Substitutions in a minibinder against a Haliotis L-selectin-like protein

Target, L-selectin-like from Haliotis: MGKRCIKVVTDPLNRNSARDHCKDYSADLITLENQAKIGEIRDFMVANGHGSGNERYWTGASQINGGWLWMNNGMTFSSTSDIWCNGEPSDITEECAAIASPTFPCIFDVVCSGTYKFVCEIQF

Starting binder: MSEEIKKKYKLFGELLKEVYKEEVKKNGKEPTSEEELKELKERFKKVLKEHGLEELFKKEYFYMLDN

The predicted pose of the binder on its target:
């Protein structure tokens, strides 16, 4: 577990285009491994003026073969993980996941073609 | 986005990764204390300035997470 540098991008894109944008920085979409990291993300986003309104942000989560993983490192995580918002994931056909809100950054599953803001992460 | 801008973004990310690797190699460990992280952040700022990328840093805010 190493240090990381994050950037919040406020120009909305679909998930794959958002990932391509992060790759332009030699980064990838953010991973949300545990509640401690989620807390740091919340604190950063709120301190920097994110969190007014219903703003959603792409993550690097992807559903593949019925399971969830982080695209950046291939690590799998459970559909019952505590990082999901209550009642999520709600639709087996939704293969992407986004942060629900900067002030309450649990994730929820969505169709990948939607357009959202996103968070890039440089992992050292 | 233009190819010139893409090159700047790529250089930005690669410079930060390289500076981090050099600090770990120099010190024999990852930075963990507040003092070590402050020194690393100052080194990042210096290297970005030397490569003319400080404007990108101001415009596209990056934050160091300890996780």
């Amino acid at each position: 577990m190493g240090k990381r540098c994050i950037k919040v991008v406020t120009d909305p894109l679909n998930r794959n285009s958002a990932r391509d944008h992060c790759k332009d920085y030699s980064a990838d979409l953010i991973t949300l491994e545990n509640q401690a990291k989620i807390g740091e993300i919340r604190d950063f986003m709120v301190a920097n003026g994110h969190g007014s309104g219903n703003e959603r942000y792409w993550t690097g989560a992807s559903q593949i073969n019925g399971g969830w993983l982080w695209m950046n490192n291939g690590m799998t995580f459970s559909s019952t993980s505590d990082i999901w918002c209550n009642g999520e994931p709600s639709d087996i056909t939704e293969e992407c996941a986004a942060i629900a809100s900067p002030t309450f950054p649990c994730i929820f599953d969505v169709v990948c073609s939607g357009t959202y803001k996103f968070v890039c992460e440089i992992q050292f | 986005m233009s190819e010139e801008i893409k090159k700047k973004y790529k250089l930005f990310g690669e410079l930060l990764k390289e500076v981090y690797k050099e600090e770990v190699k120099k010190n024999g460990k990852e930075p963990t204390s507040e003092e070590e992280l402050k020194e690393l952040k100052e080194r990042f700022k210096k290297v970005l300035k030397e490569h003319g990328l400080e404007e990108l840093f101001k415009k596209e805010y990056f934050y160091m997470l300890d996780n």

All structures and outcomes here are predicted by computation, and none has been tested experimentally.

Phe62Met, in a binder loop, appears inconsequential for predicted binding. The starting binder, which serves as the baseline, cannot be placed reliably on the target, and neither can this design, so there are no contacts to compare.

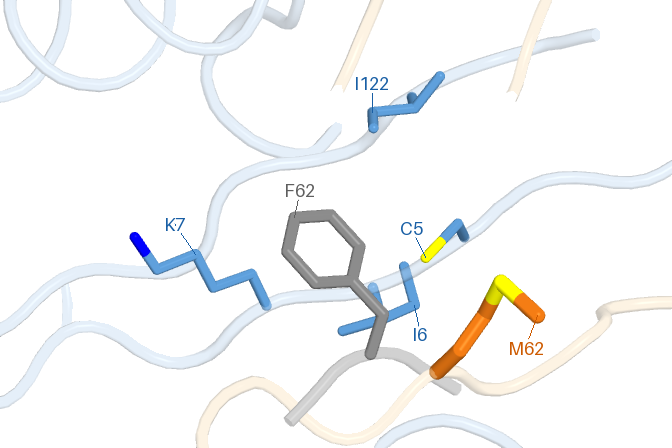
Phe62Met near target Cys5, Ile6, Lys7 and Ile122, with the old side chain gray, the new one orange and target residues blue. Dashes in these pictures mark polar contacts in a single prediction; the text goes by what most predictions agree on, which may be fewer bonds.

With Tyr9Ser, in the binder's first helix, the predicted interface is about as good as the baseline's. Ser9 rests against target Tyr25, but this contact brings no clear gain, and the starting sequence stays.

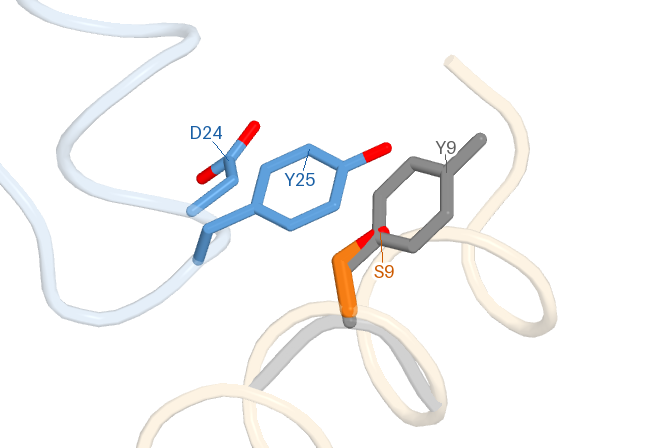
Tyr9Ser near target Asp24 and Tyr25.

Judged against the baseline, Glu60Ile confers essentially no change in predicted binding. Exchanging this loop's acid for a branched hydrocarbon leaves the binder's position as uncertain as before.

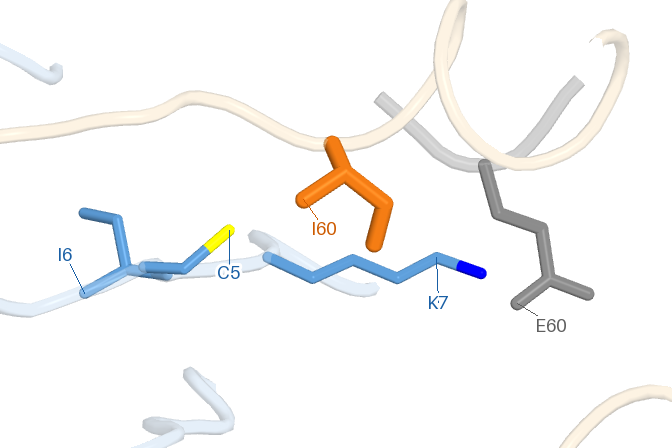
Glu60Ile near target Cys5, Ile6 and Lys7, with the old binder laid onto the new pose.

As far as modelled binding goes, Lys10Phe is beneficial. The binder now has a defined pose, in which Phe10 of the first helix lies against target Asp24 and Ser26 and forms a backbone-to-backbone hydrogen bond with Asp24. A rigid ring may seat this part of the helix better than a flexible, charged lysine. This design becomes the baseline.

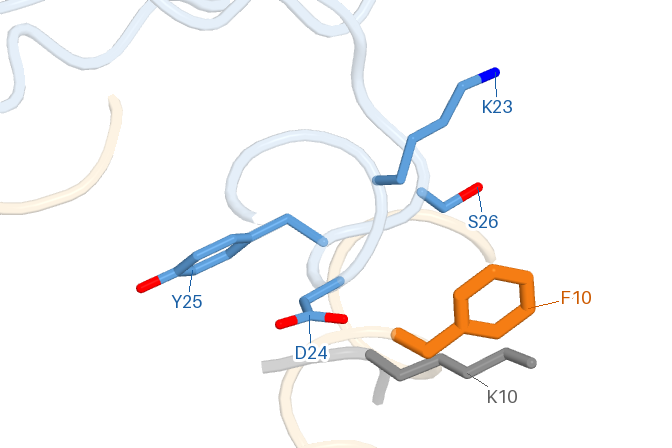
Lys10Phe near target Lys23, Asp24, Tyr25 and Ser26.

Tyr63Phe, in the binder's strand, appears to make little difference to predicted binding. Tyr63 pairs its backbone with target Ile6 and touches target Phe44, whereas Phe63 meets target Cys5 and Phe124. Binder Phe62 moves from Cys5 to Phe44, Met64 bonds to the backbone of target Arg4, and Glu60 gains a salt bridge to target Lys7. The strand seems to shift into a comparable arrangement, and Tyr63 is kept.

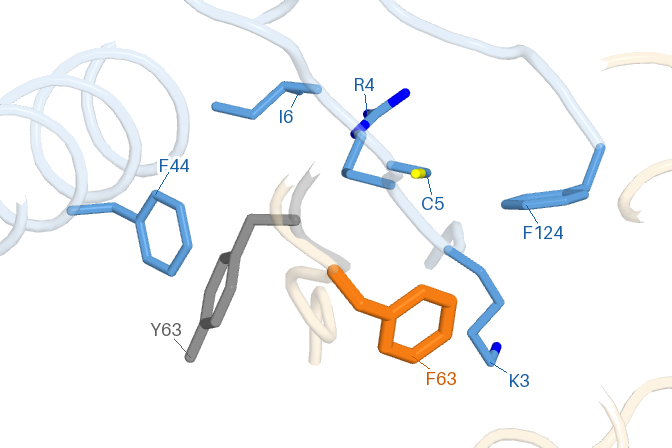
Tyr63Phe near target Lys3, Arg4, Cys5, Ile6, Phe44 and Phe124.

With Phe10Met/Tyr63Glu, the predicted interface is far worse than the baseline's. The pose becomes unreliable, so neither the hold of Phe10 on target Asp24 and Ser26 nor that of Tyr63 on target Ile6 and Phe44 can be traced. Two rings are removed and a charge is placed by a hydrophobic patch, but the effects cannot be separated.

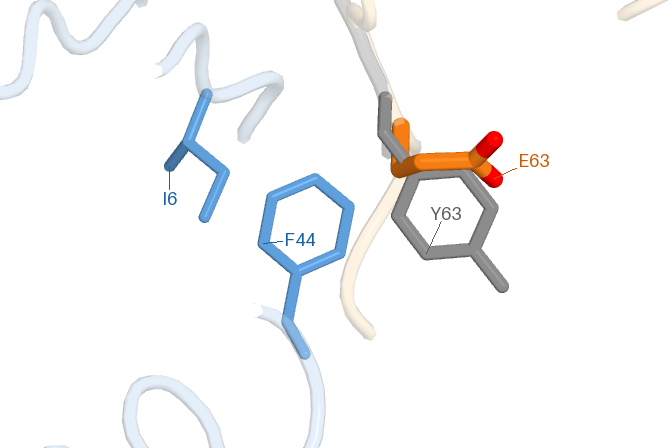
Tyr63Glu near target Ile6 and Phe44.

Judged against the baseline, Tyr9Lys confers improved predicted binding. Tyr9 touches only target Tyr25, while Lys9 lies along both Tyr25 and Asp24. Its long chain can cover the ring, and its charge may suit the nearby acid, although no salt bridge appears. Binder Phe12 moves from target Ile122 to Tyr25, and Phe62 gains target Cys120. Lys9 is carried forward.

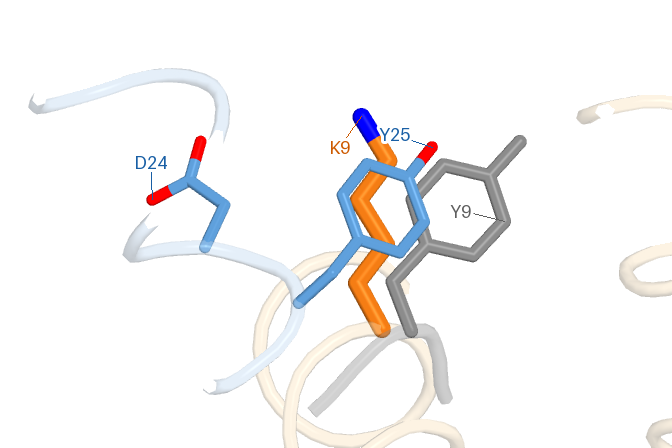
Tyr9Lys near target Asp24 and Tyr25.

As far as modelled binding goes, Glu60Arg is roughly neutral. Glu60 forms a salt bridge with target Lys7 and a hydrogen bond to target Tyr25, while Arg60 keeps no lasting contact, as might be expected of a positive charge beside lysine. The contacts do not explain why this loss costs so little. The baseline is unchanged.

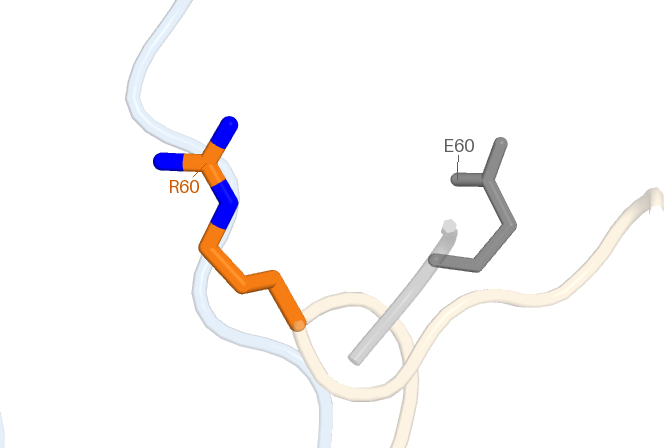
Glu60Arg, with the old binder laid onto the new pose and no target residue close enough to draw.

Asn67Thr, at the end of the binder's strand, appears inconsequential for predicted binding. Asn67 makes backbone hydrogen bonds involving target Arg4 and Glu40, whereas Thr67 only leans on target Met1. Binder Leu65 also loses Glu40, and Asp66 loses its bond to target Lys3. The terminus seems to tolerate rearrangement, and Asn67 stays.

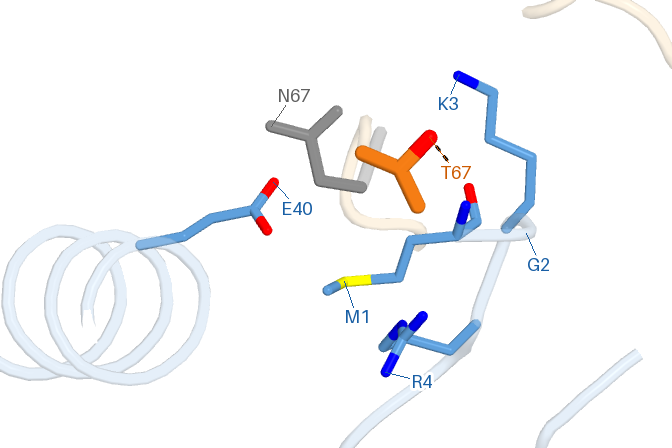
Asn67Thr near target Met1, Gly2, Lys3, Arg4 and Glu40.

With Phe10Lys/Phe62Met, the predicted interface is far poorer than the baseline's. Lys10 keeps the backbone bond to target Asp24 and adds hydrogen bonds with Lys23 and Ser26, but no longer packs against Ser26. Phe62 covers target Cys5, Ile6, Lys7, Tyr25, Cys120 and Ile122, while Met62 only grazes Ile6. The new polar contacts apparently cannot replace the lost packing, though neither substitution can be blamed alone. Both are dropped.

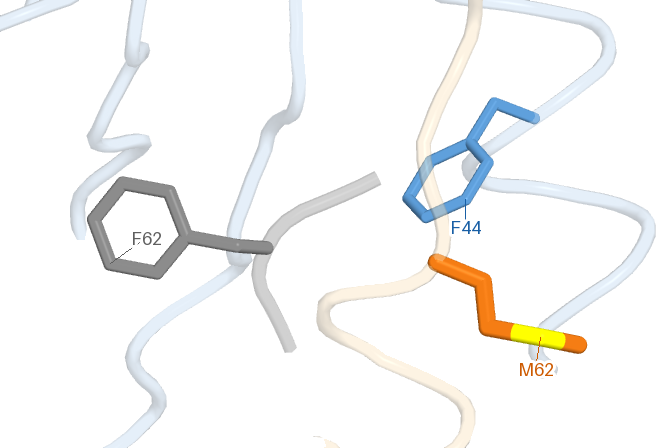
Phe62Met near target Phe44, with the old binder laid onto the new pose.

Judged against the baseline, Glu14Gln/Phe62Lys confers diminished predicted binding. In the first helix, Gln14 still touches target Ser26 but lacks the hydrogen bond that Glu14 makes, and binder Lys17 loses its own bond to Ser26. Lys62 leaves the largely hydrophobic site of Phe62 and takes over the Ile6 and Phe44 contacts of Tyr63, suggesting a slipped strand. Either change could be responsible, and neither is kept.

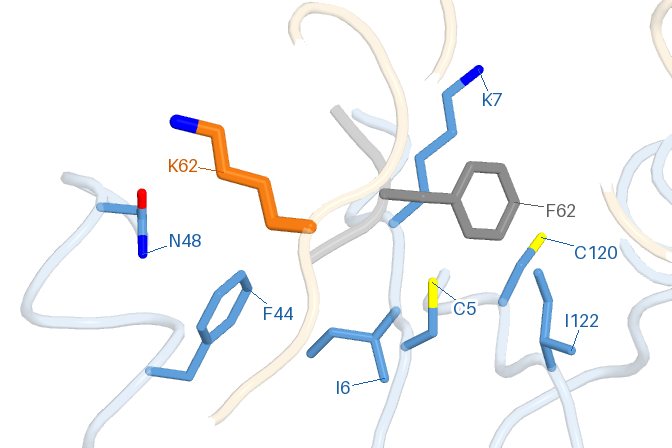
Phe62Lys near target Cys5, Ile6, Lys7, Phe44, Asn48, Cys120 and Ile122.

As far as modelled binding goes, Glu14Leu is detrimental. Leucine sits against target Ser26 but cannot hydrogen-bond to it, and the bond from binder Lys17 again disappears. New backbone bonds from binder Phe10 and Gly13 do not make up for this. Since glutamine loses the same two bonds, the carboxylate may both engage Ser26 and help position Lys17. Glu14 stays.

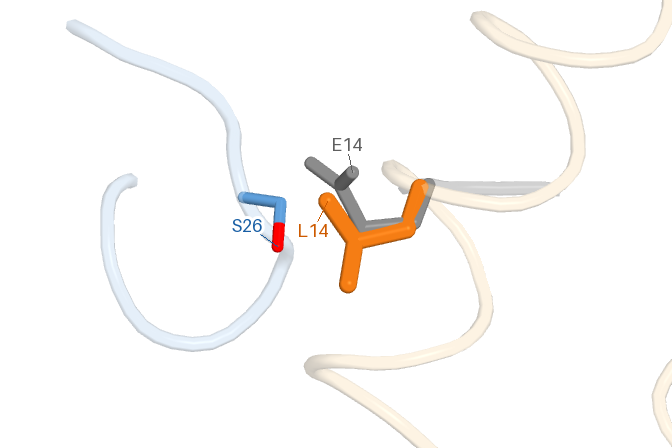
Glu14Leu near target Ser26.

Glu60Asp/Tyr61Lys appears beneficial to predicted binding. Asp60 retains the salt bridge to target Lys7 and the hydrogen bond to Tyr25, and now rests against Tyr25 instead of Lys7. Lys61, like Tyr61, only brushes target Ile6 and Lys7, while binder Asp66 and Asn67 lose backbone bonds. The shorter acid may fit the loop more snugly, but the contacts do not settle which substitution helps. Both enter the baseline.

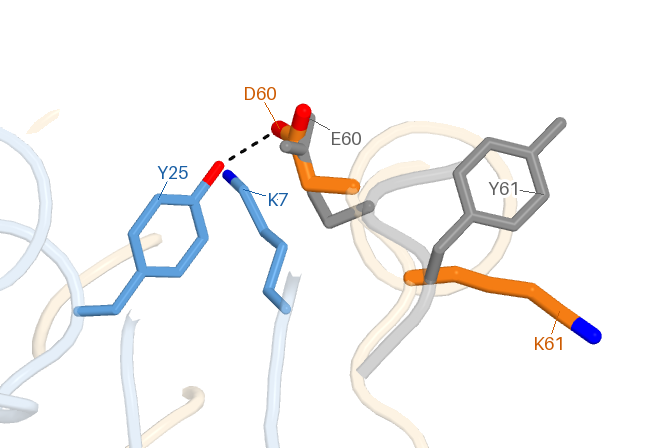
Glu60Asp/Tyr61Lys near target Lys7 and Tyr25.

With Phe12Met, the predicted interface is about equal to the baseline's. Phe12, in the first helix, is only marginally in contact with target Tyr25 and Ile122, and Met12 settles against Tyr25. Either hydrophobic side chain seems adequate here, and Phe12 is retained.

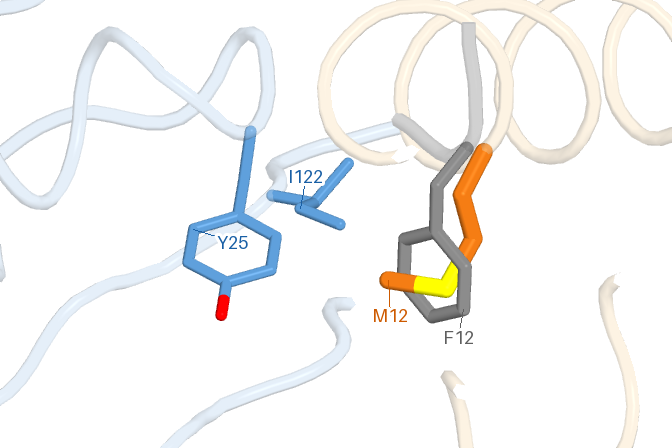
Phe12Met near target Tyr25 and Ile122.

Judged against the baseline, Pro31Arg/Leu65Arg confers weaker predicted binding. Loop residue Pro31 skims target Lys3, and Arg31 finds no stable partner. In the strand, Arg65 preserves the contacts of Leu65 with target Arg4, Ile6 and Phe44 and adds a salt bridge to Glu40. Binder Ser33, Glu36 and Leu37 also gain contacts with Lys3. These gains do not explain the decline, which might reflect a charge beside hydrophobic residues or the loss of proline's rigidity. The pair is discarded.

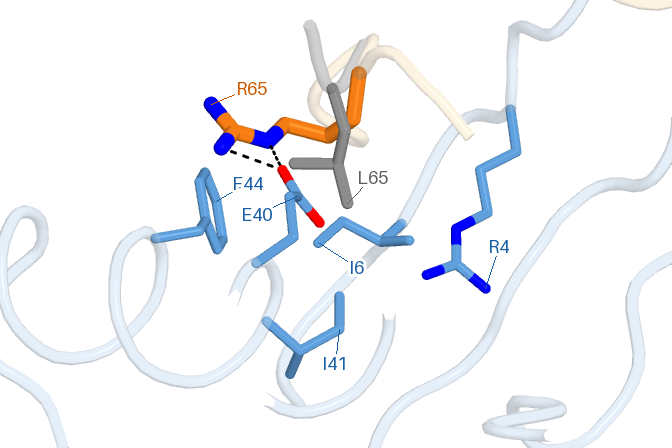
Leu65Arg near target Arg4, Ile6, Glu40, Ile41 and Phe44.

As far as modelled binding goes, Leu37Thr/Met64Leu is beneficial. In the second helix, Leu37 hardly reaches target Lys3, whereas Thr37 packs against it and forms a hydrogen bond, as its hydroxyl allows. In the strand, Leu64 keeps the contact of Met64 with target Cys5 and trades Phe124 for Lys3. Binder Tyr20 bonds to the Lys3 backbone, Glu30 touches target Gly2, and Asn67 pairs with the Gly2 backbone. Together the substitutions seem to secure the target's N-terminus, and both are carried forward.

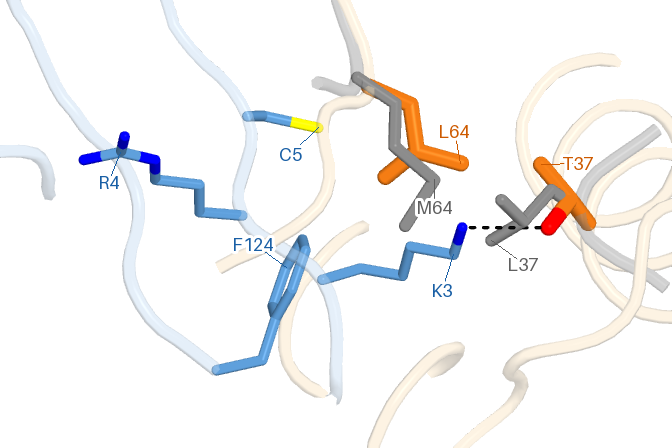
Leu37Thr/Met64Leu near target Lys3, Arg4, Cys5 and Phe124.

Phe62Met, on this baseline, appears detrimental to predicted binding. Phe62 spans target Cys5, Ile6, Lys7, Tyr25 and Ile122, but Met62 reaches only Cys5 and Lys7, and new contacts from binder Tyr63 to target Ile6 and Asn48 do not compensate. The broad ring probably fills this site better. The same substitution may have been neutral in the starting binder because there was no settled interface to disturb. Phe62 stays.

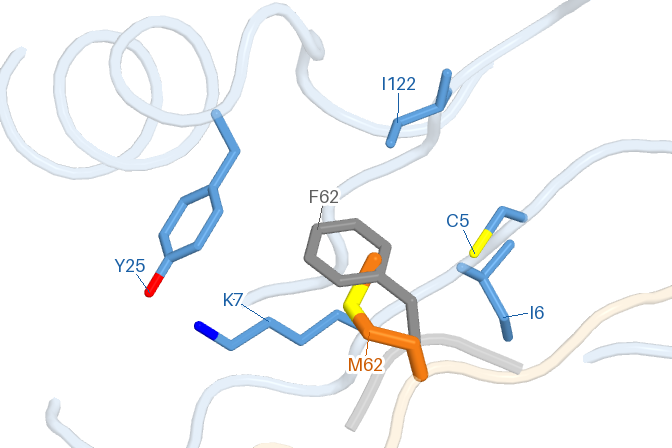
Phe62Met near target Cys5, Ile6, Lys7, Tyr25 and Ile122.

The best design overall carries Tyr9Lys/Lys10Phe/Leu37Thr/Glu60Asp/Tyr61Lys/Met64Leu. It has a confidently modelled interface and is predicted to bind far better than the start.

Final binder: MSEEIKKKKFLFGELLKEVYKEEVKKNGKEPTSEEETKELKERFKKVLKEHGLEELFKKDKFYLLDN

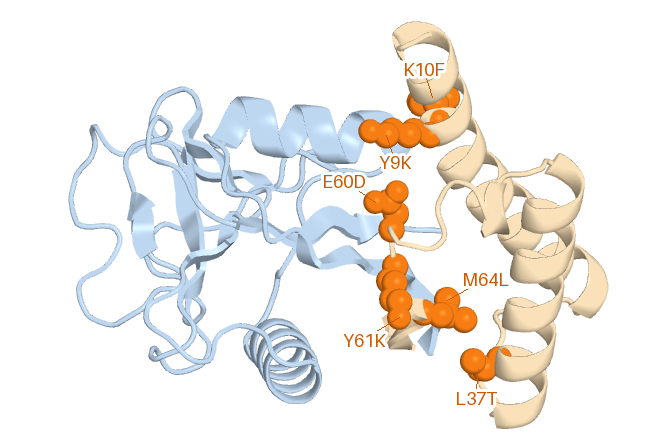
The final complex, with the target pale blue, the binder pale orange and side chains that differ from the start as orange spheres.

The predictions favor a binder that pairs a strand with the target's N-terminal strand and lays a helix across target Asp24, Tyr25 and Ser26. Binder positions 63, 65 and 67 bond to the backbone of target Ile6, Arg4 and Gly2. Around them, the favored side chains are an aromatic ring at 62, between Cys5, Tyr25 and Ile122, and hydrophobic groups at 63 to 65. Thr37 and Asp66 supply polar partners for target Lys3. Asp60 complements target Lys7, although an acid there seems dispensable.

On the helix, the predictions favor lysine at 9, phenylalanine at 10 and glutamate at 14, with binder Lys17 bonding to target Ser26 and Leu16 and Tyr20 against target Phe124. Positions 12 and 67 tolerate the alternatives tried. The changes to avoid are removing the ring at 62 and giving up the Ser26 hydrogen bonds. Replacing Phe10 or putting a charge at 62, 63 or 65 is also suspect, on evidence from paired substitutions only.